Target, a DUF4019 domain-containing protein from a Burkholderiaceae bacterium (possibly one domain of it): MPTHSLIKVSALLLVAAAASTSHAQIKPSPSPPPASTVTMPGADASNTFKEIAAQTAGEKWLVLIDRGEYAKAWDECAQLFRERVTRQQWTDTLPTTREPFGAAKARKVELAAYRTALPGAPDGQYVTVRYRTNFEKKENAEELITLSFEDGAWRPTGYFIR
Starting binder, a nanobody of 117 residues: EVQLVESGGGLVQTGGSLRLSCTASGSTFPIDAMGWYRQVPGTQYELVAGITLFGTPRYEDSVKGRFTISRDNAKNTLYLQMNSLKPEDTGMYYCAGHELYRESPSWGQGTQVTVSS

This is the structural model for those sequences.
């Protein structure tokens, strides 16, 4: 039945926390001015919205992981991660770590947290998202994804599953 | 280039309901992260509710159980159903949308919600 997450030890391979970190223009009707002309003060109240944005980026990335597109998933990671884990190391390791869990059935966010520092990483903008995920072969697994804000985008910089 | 237009605000009695809408234009793709902020004059903006592209919601504690955020990605429209309204919910409500490749969100002009005793 489900494989034991401790045996997978997948956390060690990703070392995300220890390693320390990615139209047509249609004008509105004449009554409202365009949204781009409105400036919001108090950007500091936006940490929760940064968590939502990073979570969206992480969930888009998890689609690649769930489909077994591991090389593409690496290509989307932050440079911080790609400098410490080669594409080859990732593509050699992730299949043996992730695939025994089987297909993801339901993923529930348990925590999303914005921080400006992680151990062993430069100071910056980070979001850590923890999921409880029922997989085909493992119920109530833990997935942890860390994203860093790099060049105007939230990009994964760690993935841990057990 | 994304433009956000809110609607649905108004005056309502305590205990009443309102449904806010926000339609995004200027993009053929669904906006990645969306949310509702509010401000009582003289205070800071606070995020009332947010939602991921995939529909995962997040609520401020004072509105949990009373407000429901949702989105229709085919119409590029965000909703906020506000039930059991209280005078302290009075404020200007702003739609925010964040396309992940942009550094900062886009904002609407706001819609006023006034809850009378």
């Amino acid at each position: 039945m489900p494989t034991h997450s401790l045996i997978k030890v997948s956390a060690l391979l990703l070392v995300a926390a220890a390693a320390s970190t990615s139209h047509a223009q249609i004008k509105p009707s004449p009554s409202p001015p365009p949204a781009s002309t409105v400036t919001m003060p108090g950007a500091d109240a936006s940490n929760t919205f940064k968590e939502i944005a990073a979570q969206t980026a992480g969930e888009k990335w998890l689609v690649l992981i769930d489909r077994g597109e591991y090389a593409k998933a690496w290509d989307e990671c932050a440079q911080l991660f790609r400098e410490r884990v080669t594409r080859q190391q990732w593509t050699d390791t992730l299949p043996t770590t992730r695939e025994p869990f089987g297909a993801a059935k339901a993923r529930k966010v348990e925590l999303a947290a914005y921080r400006t520092a992680l151990p062993g990483a430069p100071d910056g903008q980070y979001v850590t998202v923890r999921y409880r995920t029922n997989f085909e072969k493992k119920e109530n697994a833990e997935e942890l994804i860390t994203l860093s804000f790099e060049d105007g985008a939230w990009r994964p910089t760690g993935y841990f599953i057990r | 280039e994304v433009q956000l237009v809110e609607s649905g605000g108004g005056l309502v009695q305590t205990g009443g309901s309102l449904r806010l809408s926000c339609t995004a234009s200027g993009s053929t793709f669904p906006i990645d992260a969306m949310g509702w902020y509010r401000q009582v004059p003289g205070t800071q903006y606070e995020l009332v509710a947010g939602i991921t592209l995939f529909g995962t919601p997040r609520y401020e504690d004072s509105v949990k159980g009373r407000f429901t955020i949702s989105r229709d990605n085919a119409k590029n429209t965000l909703y906020l159903q506000m039930n059991s309204l209280k005078p302290e919910d009075t404020g200007m409500y702003y739609c925010a949308g964040h396309e992940l490749y942009r550094e900062s969100p886009s904002w609407g002009q706001g819609t006023q919600v006034t809850v009378s005793s």

Residues were numbered sequentially along each chain as shown. All structures and outcomes described here were computed, with each predicted complex judged at its binding interface; nothing was measured.

The site lay mainly on helical target residues between Ala45 and Lys60, bordered by the loop residues Pro34 to Gly42 and by Phe149 to Arg155. It combined a hydrophobic patch (Phe49, Ile52, Ala53) with charged residues (Glu51, Glu59, Lys60). In the starting model, binder Ala33 and several framework and CDR3 residues covered target Phe49, binder Arg58 formed a salt bridge with target Glu51, and binder Asp32 formed another with target Lys60. This starting design was the first reference. Each variant was built on the reference of the moment and compared with it.

### Variant 1: glycine 26 to alanine, histidine 98 to tyrosine

There was reason to expect that these two mutations together would make binding to the target much weaker, and the reference was kept. Gly26, in CDR1, had no steady contact with the target, whereas His98, in CDR3, packed against target Phe49. With both mutations present, the model gave no reliable placement of the binder, so no replacement contacts could be read. The contacts did not explain the loss, nor could it be assigned to either mutation.

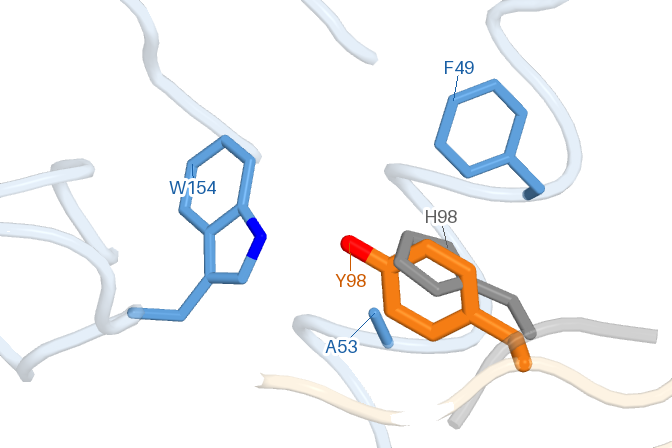
Close-up of histidine 98 to tyrosine, old side chain gray and new one orange, with target residues Phe49, Ala53 and Trp154 in blue. Dashes in these pictures mark polar contacts in a single prediction; the text follows the consensus of the predictions, so the two can differ.

### Variant 2: alanine 33 to threonine, phenylalanine 54 to proline

Predicted binding with this pair worsened greatly, and the reference stayed in place. Ala33, in CDR1, had sat against target Phe49, Ile52 and Ala53; Phe54, in CDR2, had lain over target Glu59 and Lys60. The variant's position on the target could not be predicted with confidence. Threonine brings a polar group to a hydrophobic patch, and proline lacks an aromatic ring, so either change may have contributed.

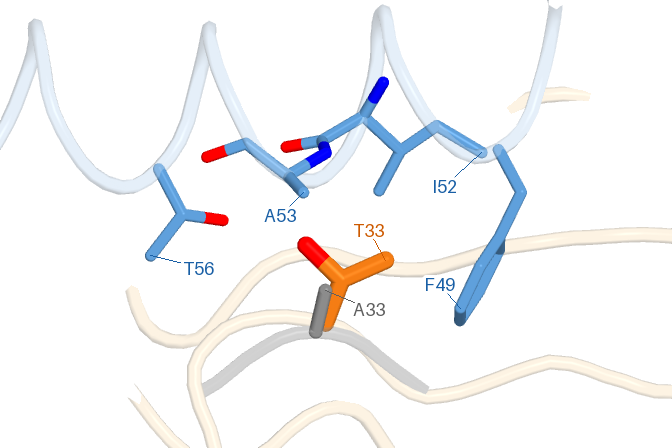
Close-up of alanine 33 to threonine, the variant laid onto the earlier design's pose, with target residues Phe49, Ile52, Ala53 and Thr56.

### Variant 3: glycine 26 to leucine, arginine 58 to leucine

Were the binder to take on these two mutations, the predicted result would be a large loss of binding; the reference did not change. Gly26 made no steady contact. Arg58, in CDR2, packed on target Thr48 and Ile52 and formed the salt bridge with target Glu51. The new interface was too uncertain to interpret. Leucine carries no charge and could not have kept the salt bridge, a plausible cause, although the mutation at position 26 was not tested separately.

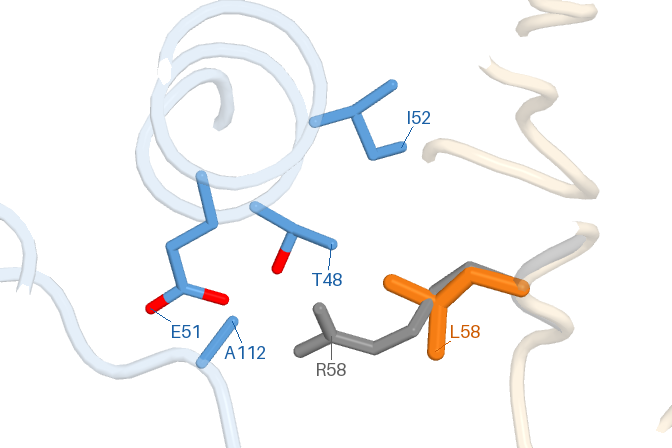
Close-up of arginine 58 to leucine, the variant laid onto the earlier design's pose, with target residues Thr48, Glu51, Ile52 and Ala112.

### Variant 4: arginine 58 to glycine

On a quick pass, this single mutation seemed to hurt predicted binding badly, and the reference was retained. It removed the whole side chain that had reached target Thr48, Ile52 and Glu51, and no dependable pose was recovered. Because nothing else was altered, the predicted loss belonged to this position. The likely reason was the loss of the positive charge facing Glu51, together with the packing around it.

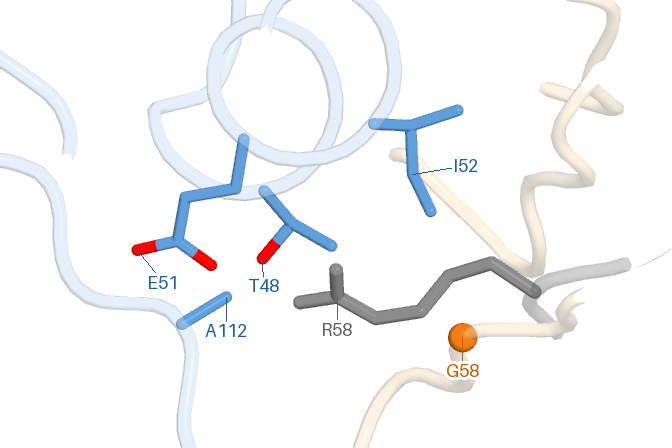
Close-up of arginine 58 to glycine, with target residues Thr48, Glu51, Ile52 and Ala112.

### Variant 5: glycine 35 to arginine, arginine 58 to glutamine

For this double variant, binding was expected to be much weaker than the reference's, which therefore stood. Gly35, in CDR1, had made only slight contact with target Phe49, while Arg58 held its salt bridge with target Glu51. The prediction did not settle on a pose. Glutamine is polar but uncharged, so it could not have replaced the salt bridge; the bulky, charged arginine at position 35 may also have interfered, and the two effects were not separated.

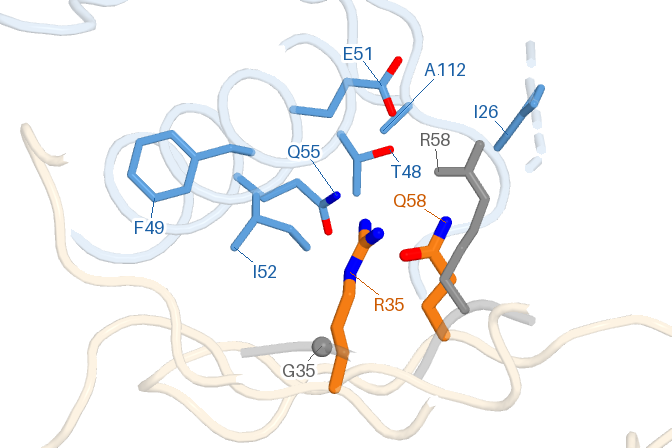
Close-up of glycine 35 to arginine and arginine 58 to glutamine, with target residues including Thr48, Phe49, Glu51 and Ile52.

### Variant 6: leucine 53 to valine, tyrosine 101 to isoleucine

There was reason to expect that this pair would make binding to the target much weaker, so neither mutation was carried forward. Leu53, in CDR2, had hydrogen-bonded to target Thr56 through its backbone and packed on target Lys60 with its side chain. Tyr101, in CDR3, had only grazed target Gly152. No trustworthy contacts replaced these. Valine is shorter than leucine and may have reached Lys60 less well, but the shared result left the cause open.

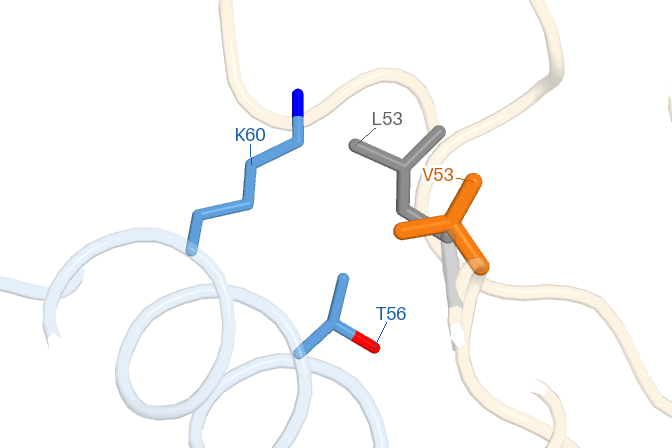
Close-up of leucine 53 to valine, with target residues Thr56 and Lys60.

### Variant 7: arginine 58 to asparagine, proline 105 to glycine

Predicted binding with these mutations worsened greatly, leaving the reference as before. Arg58 had paired with target Glu51, and Pro105, in CDR3, had packed on target Phe49. The model could not place the variant reliably. Asparagine is shorter than arginine and uncharged, which would be expected to cost the salt bridge. Glycine offers little surface to Phe49, so both positions remained under suspicion.

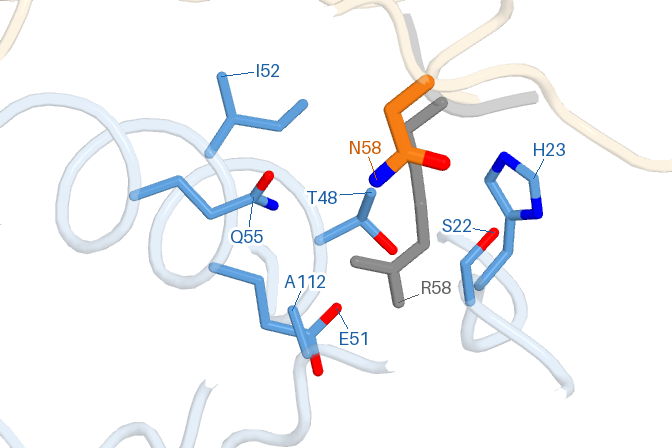
Close-up of arginine 58 to asparagine, with target residues including Thr48, Glu51, Ile52 and Gln55.

### Variant 8: proline 105 to leucine

Were the binder to take on this mutation alone, the predicted result would be a large loss of binding, and the reference was unchanged. Pro105 had packed on target Phe49. Leucine is also hydrophobic, yet the interface could no longer be modelled with confidence. Greasiness alone therefore did not seem sufficient here; the rigidity of proline's ring, which leucine lacks, may have mattered to the loop.

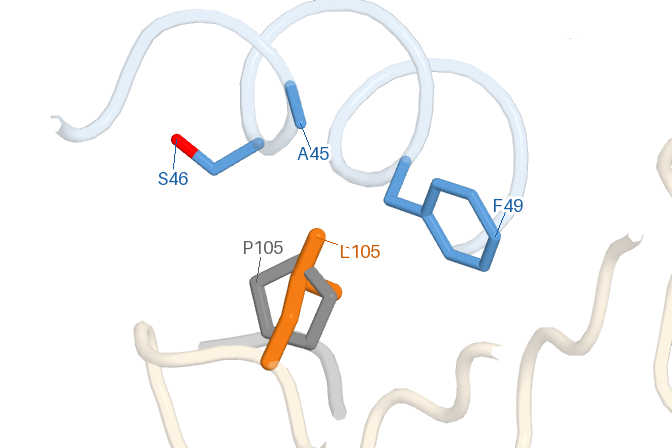
Close-up of proline 105 to leucine, with target residues Ala45, Ser46 and Phe49.

### Variant 9: leucine 100 to alanine

On a quick pass, this mutation seemed to help predicted binding, and the variant became the new reference. Leu100, in CDR3, had packed on target Ala53, Thr56 and Ala57; Ala100 made only slight contact with target Gly152. The pose shifted. Binder Asp32 gained packing on target Thr56 and a hydrogen bond to it through the binder backbone, and binder Leu53 now packed on Thr56 instead of Lys60. Binder Glu103 lost its packing on target Phe149. Removing the greasy leucine may have let the binder settle differently around Thr56.

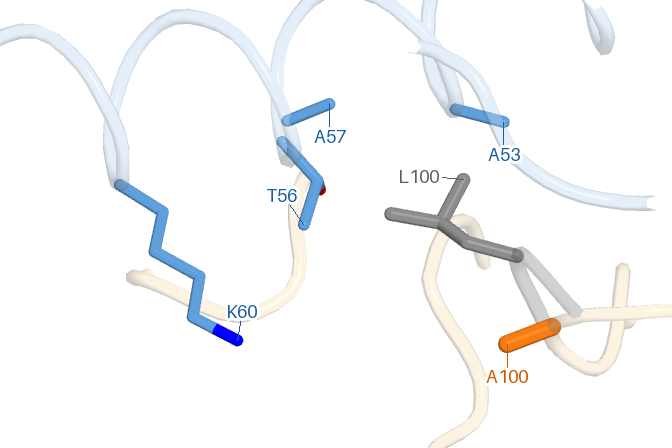
Close-up of leucine 100 to alanine, with target residues Ala53, Thr56, Ala57 and Lys60.

### Variant 10: arginine 58 to serine, tyrosine 101 to arginine

For this double variant, binding was expected to be much weaker than that of the reference, which kept Ala100 and was not replaced. Arg58 had held its salt bridge with target Glu51 and packed on Ile52; Ser58 made no steady contact. Tyr101 had packed on target Ala153 and shared a backbone-to-backbone hydrogen bond with Gly152; Arg101 only brushed Gly152. The uncharged serine probably cost the salt bridge, but the losses at the two positions could not be weighed separately.

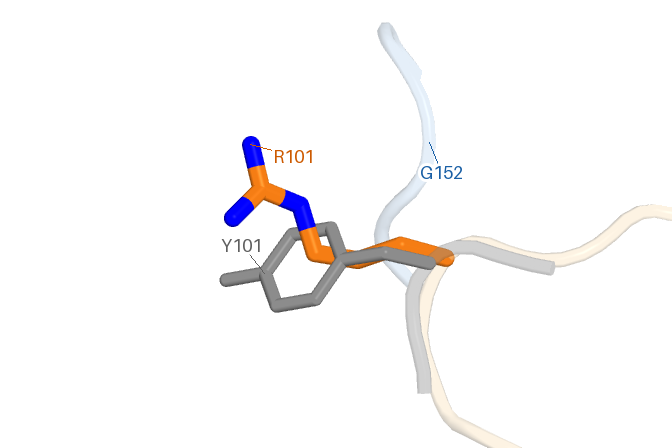
Close-up of tyrosine 101 to arginine, the old binder laid onto the new pose, with target residue Gly152.

### Variant 11: threonine 52 to leucine, alanine 96 to valine

There was reason to expect that this pair would make binding to the target much weaker, and the reference remained. Thr52, in CDR2, had packed on target Gln55, Thr56 and Glu59 and hydrogen-bonded to Glu59. Ala96, in CDR3, had packed on target Phe49. The variant's pose was too uncertain to supply new contacts. Leucine's side chain cannot form a hydrogen bond, which may have counted against it beside Glu59, though the bulkier valine could have contributed.

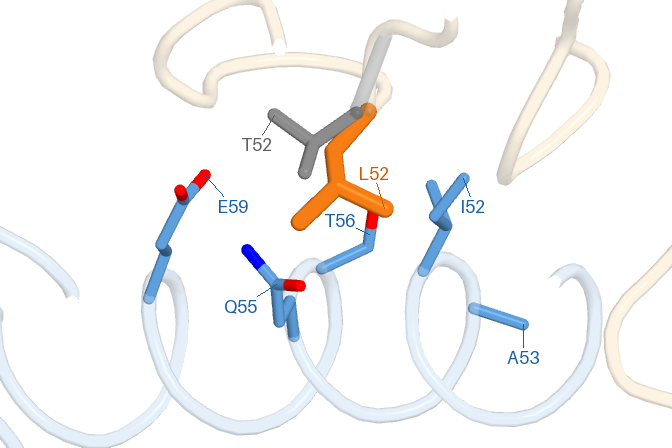
Close-up of threonine 52 to leucine, the variant laid onto the earlier design's pose, with target residues Ile52, Ala53, Gln55, Thr56 and Glu59.

### Variant 12: arginine 102 to glutamine

Predicted binding with this single mutation worsened greatly, and the reference was not updated. Arg102, in CDR3, had made only slight contact with target Phe149 and Gly152, and no confident arrangement emerged with glutamine. The mutation removed a positive charge, but contacts this light did not explain so large an effect.

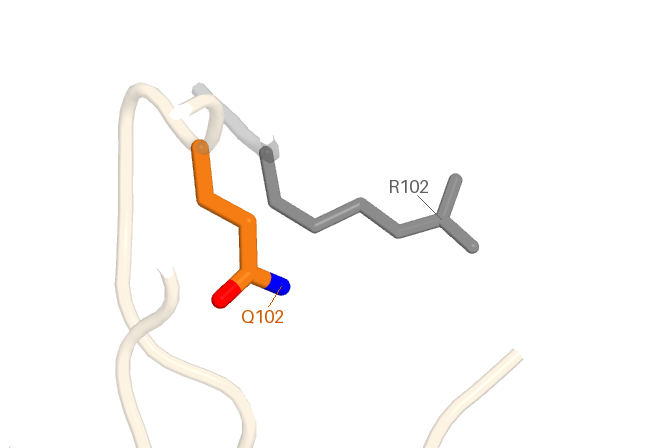
Close-up of arginine 102 to glutamine, the variant laid onto the earlier design's pose, with no target residue close enough to be drawn.

### Variant 13: leucine 53 to glutamine, alanine 100 to arginine

Were the binder to take on both mutations, the predicted result would be a large improvement in binding, and this variant became the reference. Gln53 kept what Leu53 had: a backbone hydrogen bond to target Thr56 and packing on that residue. Arg100 replaced Ala100's slight contact with Gly152 and came close to target Lys60, where like charges would ordinarily be unfavorable. The pose shifted again. These contacts did not account for the gain, and the two mutations were not tested apart.

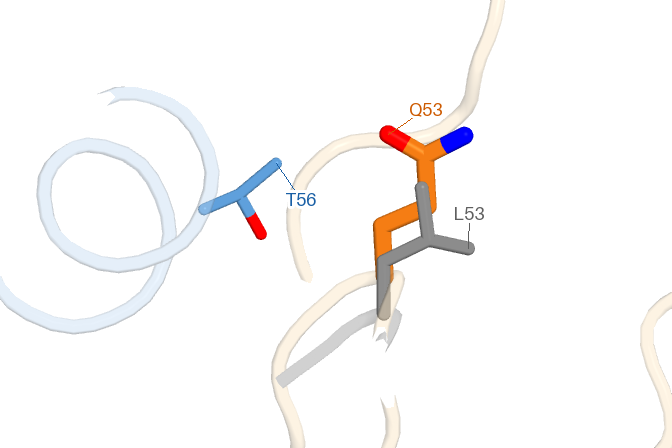
Close-up of leucine 53 to glutamine, with target residue Thr56.

### Variant 14: histidine 98 to arginine

On a quick pass, this mutation seemed neutral for predicted binding, so the reference kept His98. In the current pose His98 packed on target Phe149, whereas Arg98 packed on target Phe49. Binder Tyr101 also gained packing on target Gly152. Exchanging one aromatic partner for another may explain why the prediction hardly moved.

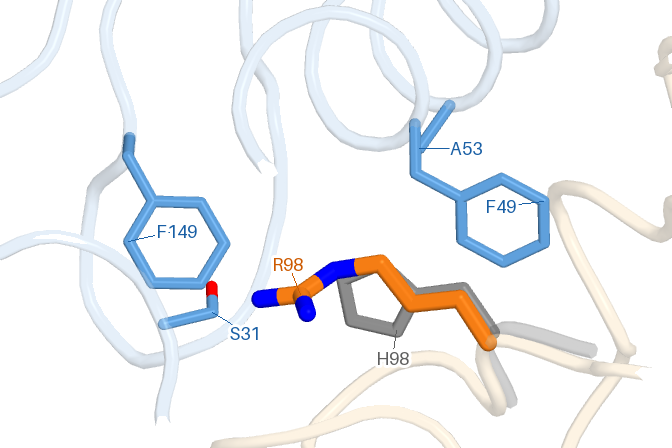
Close-up of histidine 98 to arginine, with target residues Ser31, Phe49, Ala53 and Phe149.

### Variant 15: histidine 98 to arginine, glutamate 103 to leucine

For this double variant, binding was expected to be much weaker than the reference's, and neither mutation was adopted. Arg98 again packed on target Phe49 instead of Phe149. Leu103, in CDR3, packed on Phe149, which Glu103 had only lightly touched, while binder Arg58 lost its packing on target Ile52. Since arginine 98 alone had been neutral, the loss appeared once leucine 103 was added. The extra hydrophobic contact evidently did not compensate, and the contacts gave no clear reason.

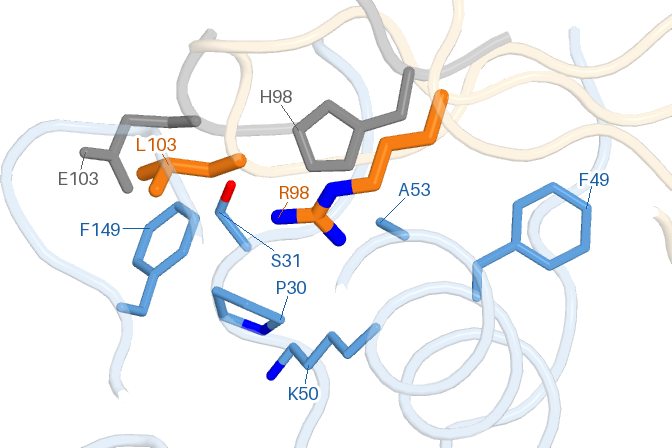
Close-up of histidine 98 to arginine and glutamate 103 to leucine, with target residues including Phe49, Ala53 and Phe149.

### Overall best design

The best predicted design was the reference set by variant 13, which differed from the starting binder by leucine 53 to glutamine and leucine 100 to arginine. It was predicted to bind far better than the start, with a confidently modelled interface.

Final binder: EVQLVESGGGLVQTGGSLRLSCTASGSTFPIDAMGWYRQVPGTQYELVAGITQFGTPRYEDSVKGRFTISRDNAKNTLYLQMNSLKPEDTGMYYCAGHERYRESPSWGQGTQVTVSS

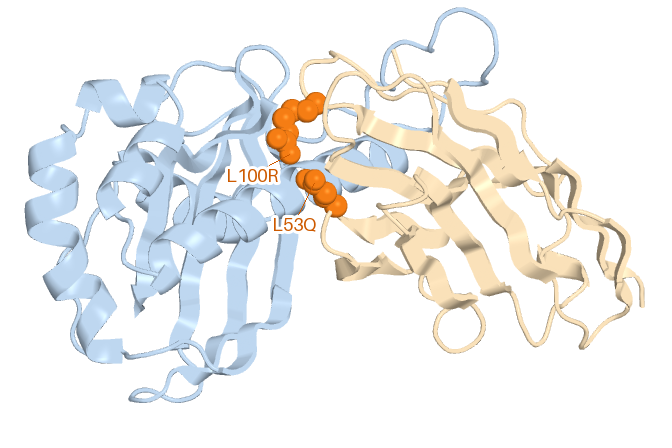
The whole final complex, target pale blue and binder pale orange, with the side chains that differ from the start shown as orange spheres.

### What this target wants from a binder

The predictions favored a positively charged side chain opposite target Glu51. Arginine 58 filled that role, and all five uncharged replacements were much worse, although only glycine was tested alone. Around target Phe49, they favored a compact, mostly hydrophobic surface built from binder Ala33, Leu47, Ala96 and Pro105. Proline 105 looked particularly hard to replace, since leucine alone failed there. Threonine at 33 and valine at 96 appeared only in failed pairs, so the case against them is weaker.

Near target Thr56 and Glu59, polar partners looked suitable: binder Thr52 hydrogen-bonded to Glu59, and Gln53 kept its backbone hydrogen bond to Thr56. At position 100, alanine was preferred to leucine, and arginine did better still alongside glutamine 53, despite its closeness to target Lys60. Which of those two partners mattered more is unknown.

Position 98 tolerated histidine or arginine. The predictions also favored keeping Arg102, despite its slight contacts, and Glu103, since adding a hydrophobic leucine there coincided with a large loss. Above all, they advised against giving up the charge at position 58 or the proline at 105, and against assuming that more hydrophobic contact means better binding.